# Mutating a nanobody against a Cyanophyceae mobile element protein

The target was a mobile element protein from Cyanophyceae.

Target sequence: MLKKNWKTEELIENWTLIPSELELVNQKREANKIGFVVFLKYFQLMAHFPDYPSEIPEQVIAYISNQLNISPKTYFDYNWQGRSAKAYRVEIRILFNFKIATLEDCSTISDWLIAEIIQGRAKI

Starting nanobody, numbered sequentially along the chain: QVQLVESGGGLVQAGGSLRLSCTASGRTFSIYIMAWFRQAPGKEREFLATVFWATGGTYYMDSVKGRFTISRDKGKNTVYLQMDSLKPEDTAVYYCTARVFGGKNRFYWGQGTQVTVSS

Modelled complex:
Amino acid sequence: MLKKNWKTEELIENWTLIPSELELVNQKREANKIGFVVFLKYFQLMAHFPDYPSEIPEQVIAYISNQLNISPKTYFDYNWQGRSAKAYRVEIRILFNFKIATLEDCSTISDWLIAEIIQGRAKI
Amino acid sequence: QVQLVESGGGLVQAGGSLRLSCTASGRTFSIYIMAWFRQAPGKEREFLATVFWATGGTYYMDSVKGRFTISRDKGKNTVYLQMDSLKPEDTAVYYCTARVFGGKNRFYWGQGTQVTVSS
Repeated sequence: MLKKNWKTEELIENWTLIPSELELVNQKREANKIGFVVFLKYFQLMAHFPDYPSEIPEQVIAYISNQLNISPKTYFDYNWQGRSAKAYRVEIRILFNFKIATLEDCSTISDWLIAEIIQGRAKI
Repeated sequence: QVQLVESGGGLVQAGGSLRLSCTASGRTFSIYIMAWFRQAPGKEREFLATVFWATGGTYYMDSVKGRFTISRDKGKNTVYLQMDSLKPEDTAVYYCTARVFGGKNRFYWGQGTQVTVSS
């Protein structure tokens, strides 16, 4: 489902944290940060969470790890079935519902289209 | 809105170095990435390097990794591109870009600065 090869412009567009997202990531333990970013950005793209860690191309993991200045090894060690992973999925669904309700964040054409695509998604 | 002004381009001999600068003004608090692109005559614009504004993390195109270094000074709202071991094929117009959040325009571009590398 997620494409395997990303152009650099697509990595920048889809896998970069804005300041408010980075604040959330900074609250997480280093061991969990890349996993959380994967859940957050994947959900923004696909409107559901990935099923397996291997679904995410190594190219994307490298981009995220460089962005955060942390080892990509932390992603490969991350427990997707643990309490933090479950809590993060809940947190991300809540954040997404808030963002949809805030019209200011939908002021661009692309933001508007994303909101229309995701309007029937899972709720918490 | 954000305005970007590049400087530091010019003529240099192969093997030489240049440092490009790009200063942002306006709604700079909304910037989360600054990056460098270049465009050689008759070619498509290509990505070179980006800096993530808050963390200082960097990402490079493989062809320039090790020769080019992107950096930023948050206090001056300025991004730099240090270009070492320059080759004639690095001859291009170099563009600074910024990505912002919270508006209709997500991308801003500078006017470009010419870099010419003679053999």

Nothing here was measured: every structure and every effect on binding is a prediction.

## Trial 1: I33W/A54F

In the starting binder, the first parent, I33 of CDR1 rested against target T16, and A54 of CDR2 grazed target L22. With I33W/A54F in place, the binder appeared to fall far below the parent in predicted binding. No reliable pose emerged. Two aromatic rings may have needed more room than the interface offered, although either could have been responsible. The parent was kept.

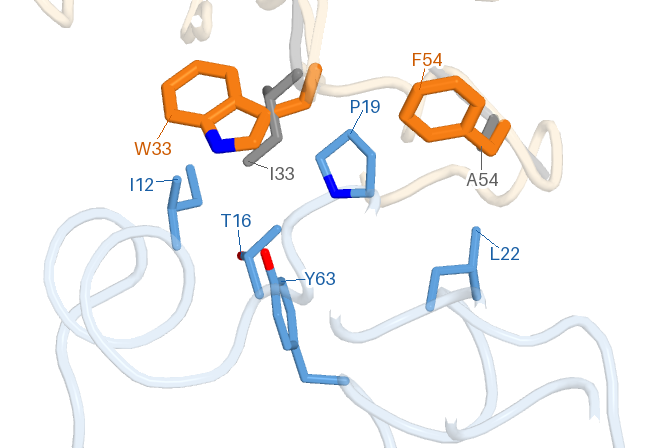
I33W/A54F laid onto the parent's pose near target T16 and L22, with old side chains gray, new ones orange and target residues blue. Throughout, dashed lines are the polar contacts of just the one model drawn; the text counts only contacts that most of the models share.

## Trial 2: T58S/Y59M

Both positions lay in CDR2, where T58 brushed target N66 and Y59 packed against target T8, L11, Y63 and N66. After T58S/Y59M, the binder was predicted to bind far more loosely, and it could not be placed with confidence. Flexible methionine may have been a poor substitute for a broad, rigid ring, though the effect of T58S was not separated. Neither mutation was retained.

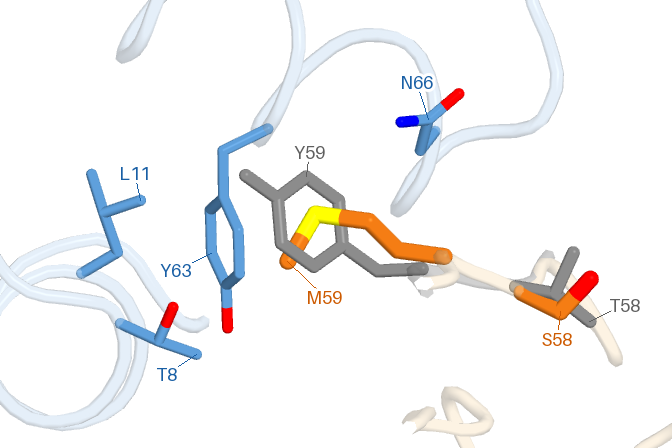
T58S/Y59M beside target T8, L11, Y63 and N66.

## Trial 3: F52I/G57A

In CDR2, F52 lay against target T16, Y63 and Q67, while G57 lightly touched target N66, Q67 and N69. With F52I/G57A applied, predicted binding was greatly reduced. The pose was uncertain. Isoleucine keeps hydrophobicity but loses the flat aromatic face, and alanine adds a methyl group close to the target, so either could have spoiled the fit. The parent stood.

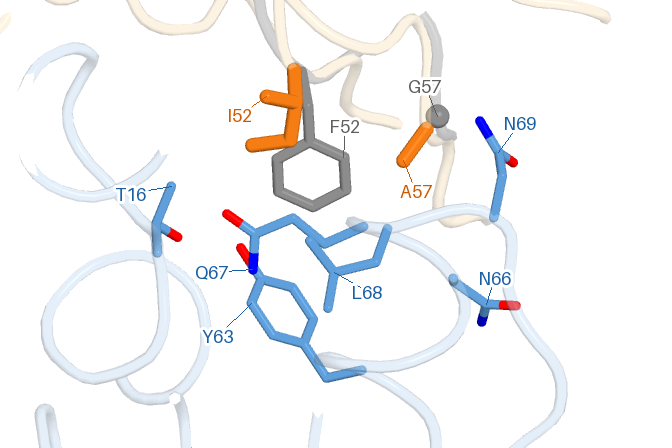
F52I/G57A laid onto the parent's pose near target T16, Y63, N66, Q67 and N69.

## Trial 4: Y59F/R106T

Y59F removed the hydroxyl from the ring that met target T8, L11, Y63 and N66. R106, in CDR3, had no lasting contact with the target. The variant's computed effect was to reduce binding sharply, and it yielded no dependable pose. The hydroxyl may have suited its partly polar surroundings, or R106 may have supported its own loop. Both mutations were dropped.

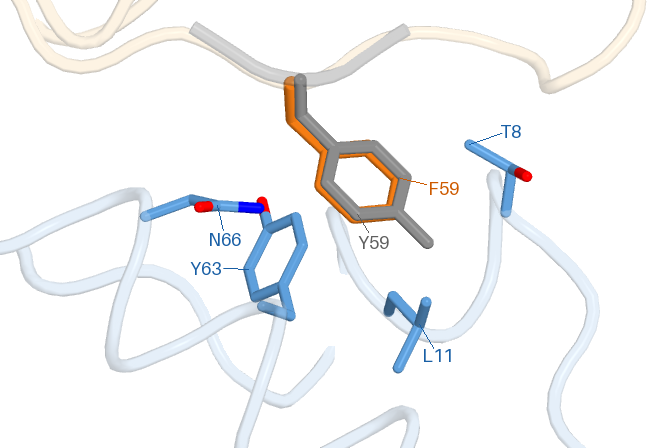
Y59F beside target T8, L11, Y63 and N66.

## Trial 5: N105P

N105 of CDR3 made no persistent contact with the target. Against the parent, N105P was predicted to be much weaker, with no credible pose. Contacts did not explain this. Proline restricts the backbone and removes an amide hydrogen, so it may have distorted the loop that presented binder R99 and F101. Asparagine stayed.

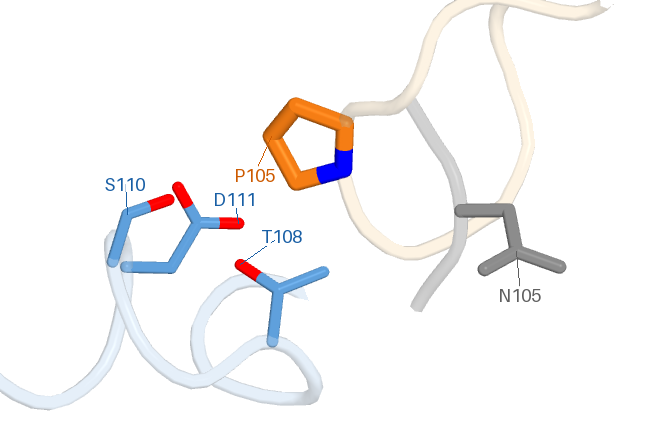
N105P laid onto the parent's pose near target T108, S110 and D111.

## Trial 6: F52S

This mutation replaced only the CDR2 ring that lay against target T16, Y63 and Q67. The computed verdict on F52S was greatly reduced binding. The complex could no longer be modelled with confidence. Because the mutation came alone, the loss belonged to position 52. Together with trial 3, it suggested that this patch needed a large aromatic surface, and F52 was kept.

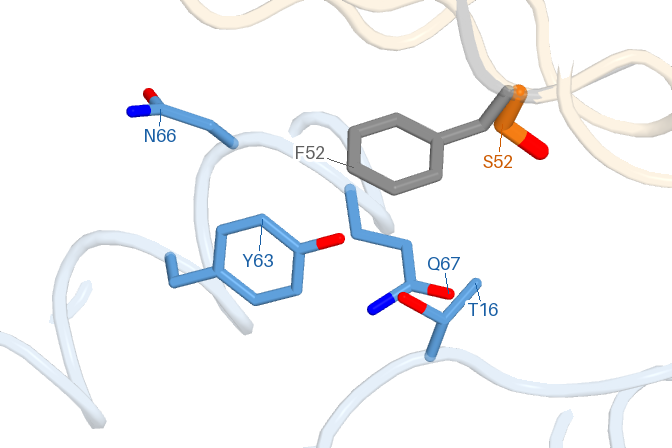
F52S laid onto the parent's pose near target T16, Y63, N66 and Q67.

## Trial 7: F101Y/G102D

In CDR3, F101 covered target I18 and P19, and G102 had no steady partner on the target. With F101Y/G102D in place, the binder was predicted to outbind the parent. Y101 covered the same residues, and D102 formed no stable contact, so the contacts left the gain unexplained. Tyrosine plausibly preserved the nonpolar packing while both mutations made the loop more comfortable in water. The pair became part of the parent.

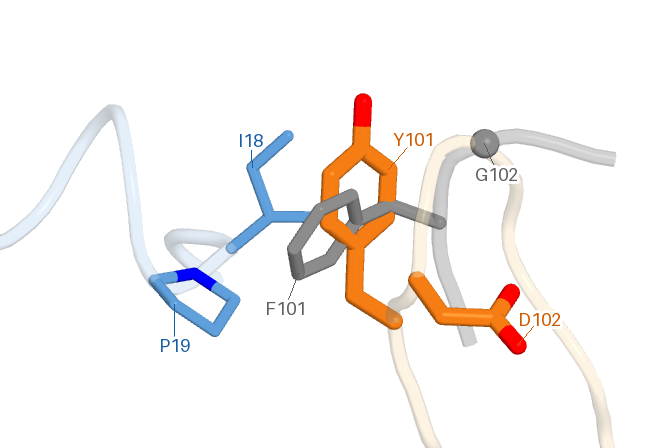
F101Y/G102D beside target I18 and P19.

## Trial 8: I33F/G57L

Binder I33 rested on target T16, and binder G57 just reached target N66. After I33F/G57L, the binder was expected to bind much more loosely. No trustworthy pose was found. Each position had now been enlarged in two unfavorable variants, which suggested crowding without showing where it arose. The parent was unchanged.

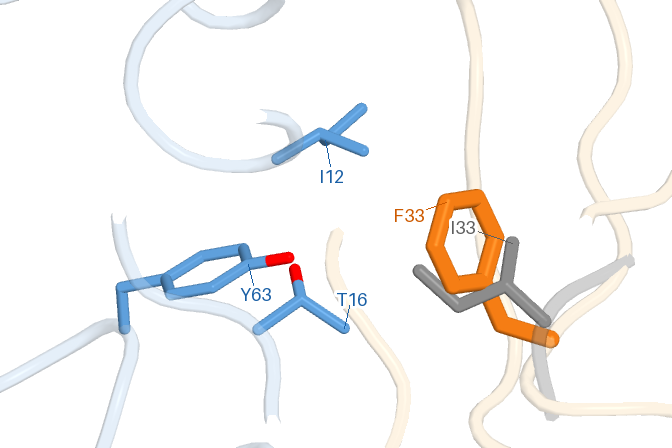
I33F laid onto the parent's pose near target I12, T16 and Y63.

## Trial 9: Y101D/K104R

In CDR3, Y101 lay over target I18 and P19, whereas K104 had no regular contact. With Y101D/K104R applied, predicted binding was reduced. D101 kept P19 but lost I18, and R104 found no steady partner. Binder I33 also left target T16, while binder F37 and F107 gained packing on target E9 and I12, respectively. A short, charged side chain was probably a poor cover for the hydrophobic I18, though the mutations were not separated here. The variant was set aside.

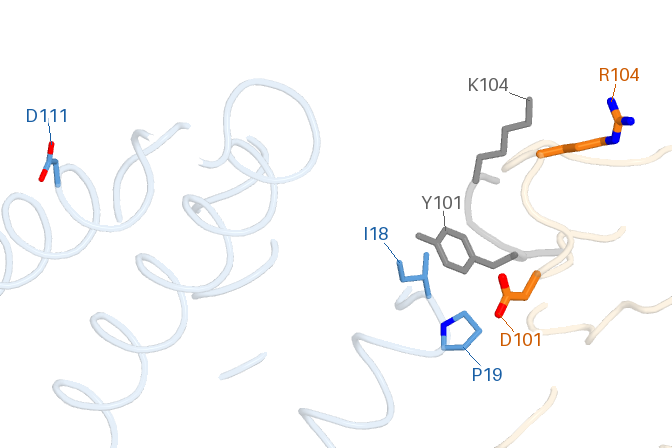
Y101D/K104R with target I18, P19 and D111.

## Trial 10: F29D

F29 of CDR1 did not consistently touch the target. F29D improved predicted binding relative to the parent. D29 made no steady contact either, but binder T55 gained packing against target L22. The benefit was presumably indirect, perhaps a small adjustment of the neighboring loops. F29D was carried forward.

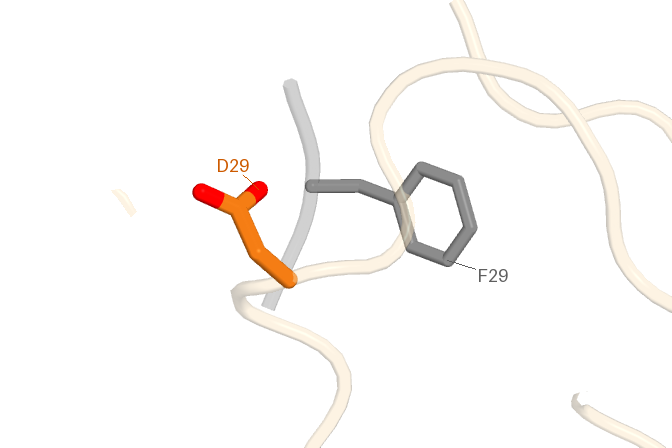
F29D, with the old binder laid onto the new pose and no target residue close enough to draw.

## Trial 11: K104R

K104 of CDR3, which lacked a stable target contact, was now mutated alone. In predicted binding, K104R and the parent were about equivalent. The pose shifted, but arginine, which preserved the positive charge, gained no lasting partner. Although the parent had changed since trial 9, this pointed to Y101D as the likelier cause of that loss. Lysine was retained.

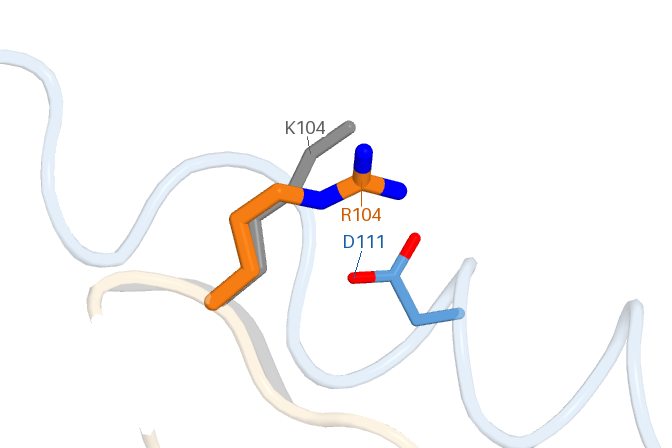
K104R near target D111, with the old binder laid onto the new pose.

## Trial 12: I33L/F107T

Binder I33 packed against target T16, and F107 of CDR3 had no consistent contact. The computed verdict on I33L/F107T was improved binding. L33 only skimmed target I12, T16 and Y63, and T107 made no steady contact.

Elsewhere, binder F52 gained packing on target T16, binder R99 gained packing on target I12, and binder T55 formed a backbone hydrogen bond to target N69. T55 lost its packing on target L68, and binder Y101 lost target P19. Moving the side-chain branch one carbon outward at position 33 may have let its neighbors settle, but F107T could also have contributed. Both mutations entered the parent.

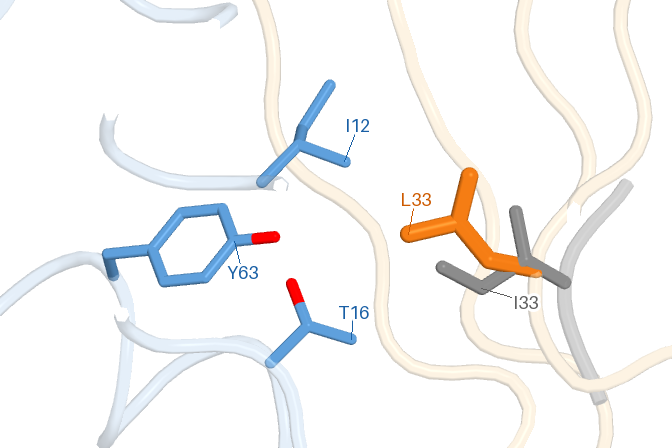
I33L beside target I12, T16 and Y63.

## Trial 13: L33Y/G57R

Binder L33 lightly touched target I12, T16 and Y63, as binder G57 did target N66, Q67 and N69. With L33Y/G57R in place, the binder appeared to underperform the parent severely in the prediction. Its placement was unreliable. As in trial 8, an aromatic ring at 33 came with a bulky replacement for glycine, and either may have held the surfaces apart. The parent was kept.

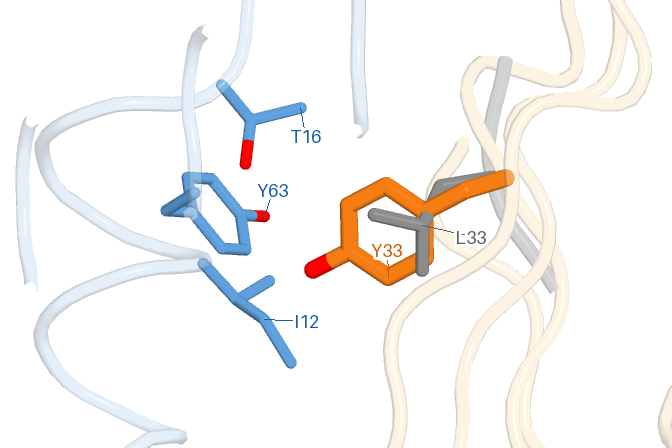
L33Y laid onto the parent's pose near target I12, T16 and Y63.

## Trial 14: Y59N/R99L

Binder Y59 spanned target T8, L11, Y63 and N66. R99 of CDR3 lay against target I12 and formed a salt bridge with target E13. After Y59N/R99L, the binder was predicted to bind far more loosely. N59 hydrogen-bonded to N66 but gave up the ring's packing, and L99 kept I12 but lost the salt bridge. Binder Y32 gained packing on target L17. The new contacts probably could not repay the losses, whose separate costs remained unknown. Neither mutation was kept.

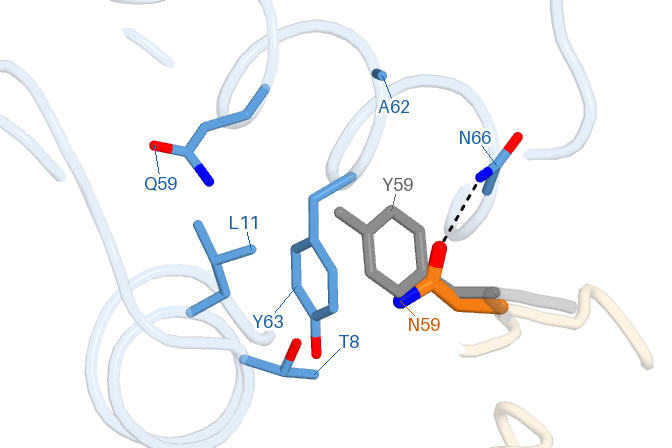
Y59N among target T8, L11, Y63 and N66.

## Trial 15: R99K

This mutation changed only the binder arginine that met target I12 and E13. With R99K applied, predicted binding was essentially maintained. Lysine reproduced both the packing and the salt bridge, which suggested that a long aliphatic stem ending in a positive charge was sufficient. The parent kept arginine.

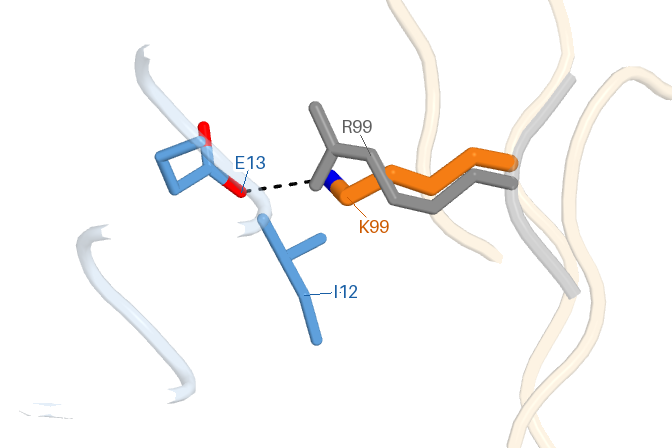
R99K beside target I12 and E13.

## Trial 16: G57S/Y101S

Binder G57 sat just within reach of target N66, Q67 and N69, and binder Y101 rested on target I18. What G57S/Y101S did to predicted binding was reduce it drastically. No convincing pose remained. Serine at 101 would have covered little of I18, and even a small side chain at 57 may have crowded the target or strained CDR2. Both mutations were discarded.

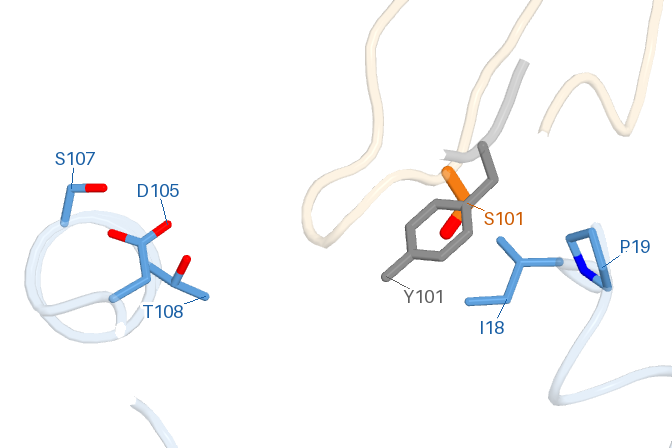
Y101S near target I18 and P19.

## The resulting design

The best design came from trial 12 and carried F29D/I33L/F101Y/G102D/F107T. It had a confidently modelled interface and was predicted to bind far better than the starting nanobody.

Final sequence: QVQLVESGGGLVQAGGSLRLSCTASGRTDSIYLMAWFRQAPGKEREFLATVFWATGGTYYMDSVKGRFTISRDKGKNTVYLQMDSLKPEDTAVYYCTARVYDGKNRTYWGQGTQVTVSS

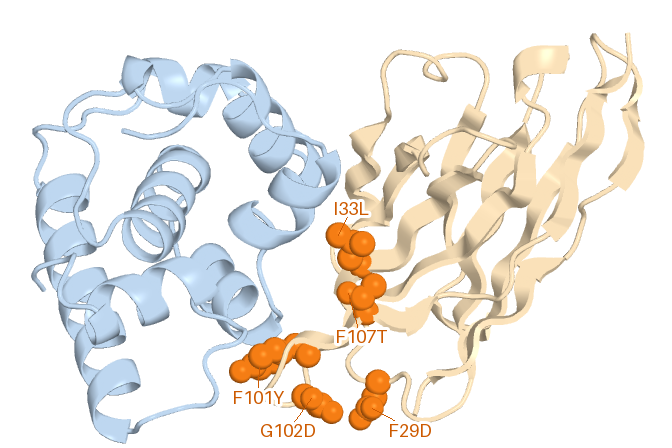
The final complex, with the target pale blue, the binder pale orange and side chains that differ from the start as orange spheres.

## What the target wants from a binder

The predictions favored aromatic side chains over a largely helical target surface. Binder F52 covered target T16, Y63, N66 and Q67, and binder Y59 covered target T8, L11, Y63 and N66. The case for F52 was the firmest, since Y59 was only changed alongside other residues. Binder Y101 met target I18, and binder Y32 met target T16, I18 and P19. In the framework, F37 lay against target E9, and F47 against target T8 and I12, though Y32, F37 and F47 were never varied.

Among polar contacts, the models favored a long, positive side chain at binder position 99, arginine or lysine, to pack on target I12 and pair with E13. Binder T55, also never varied, packed on target L22 and made hydrogen bonds involving backbone atoms with target Q67 and N69. Away from direct contact, aspartate at binder position 29 was favored.

The predictions argued against serine at binder position 52 and proline at 105. On the evidence of paired mutations only, they also disfavored aromatic rings at 33, any departure from glycine at 57, replacement of tyrosine at 59, and small polar residues at 101. The favored binder kept its aromatic cover and its salt bridge, with a medium-sized aliphatic residue at 33 and no side chain at 57.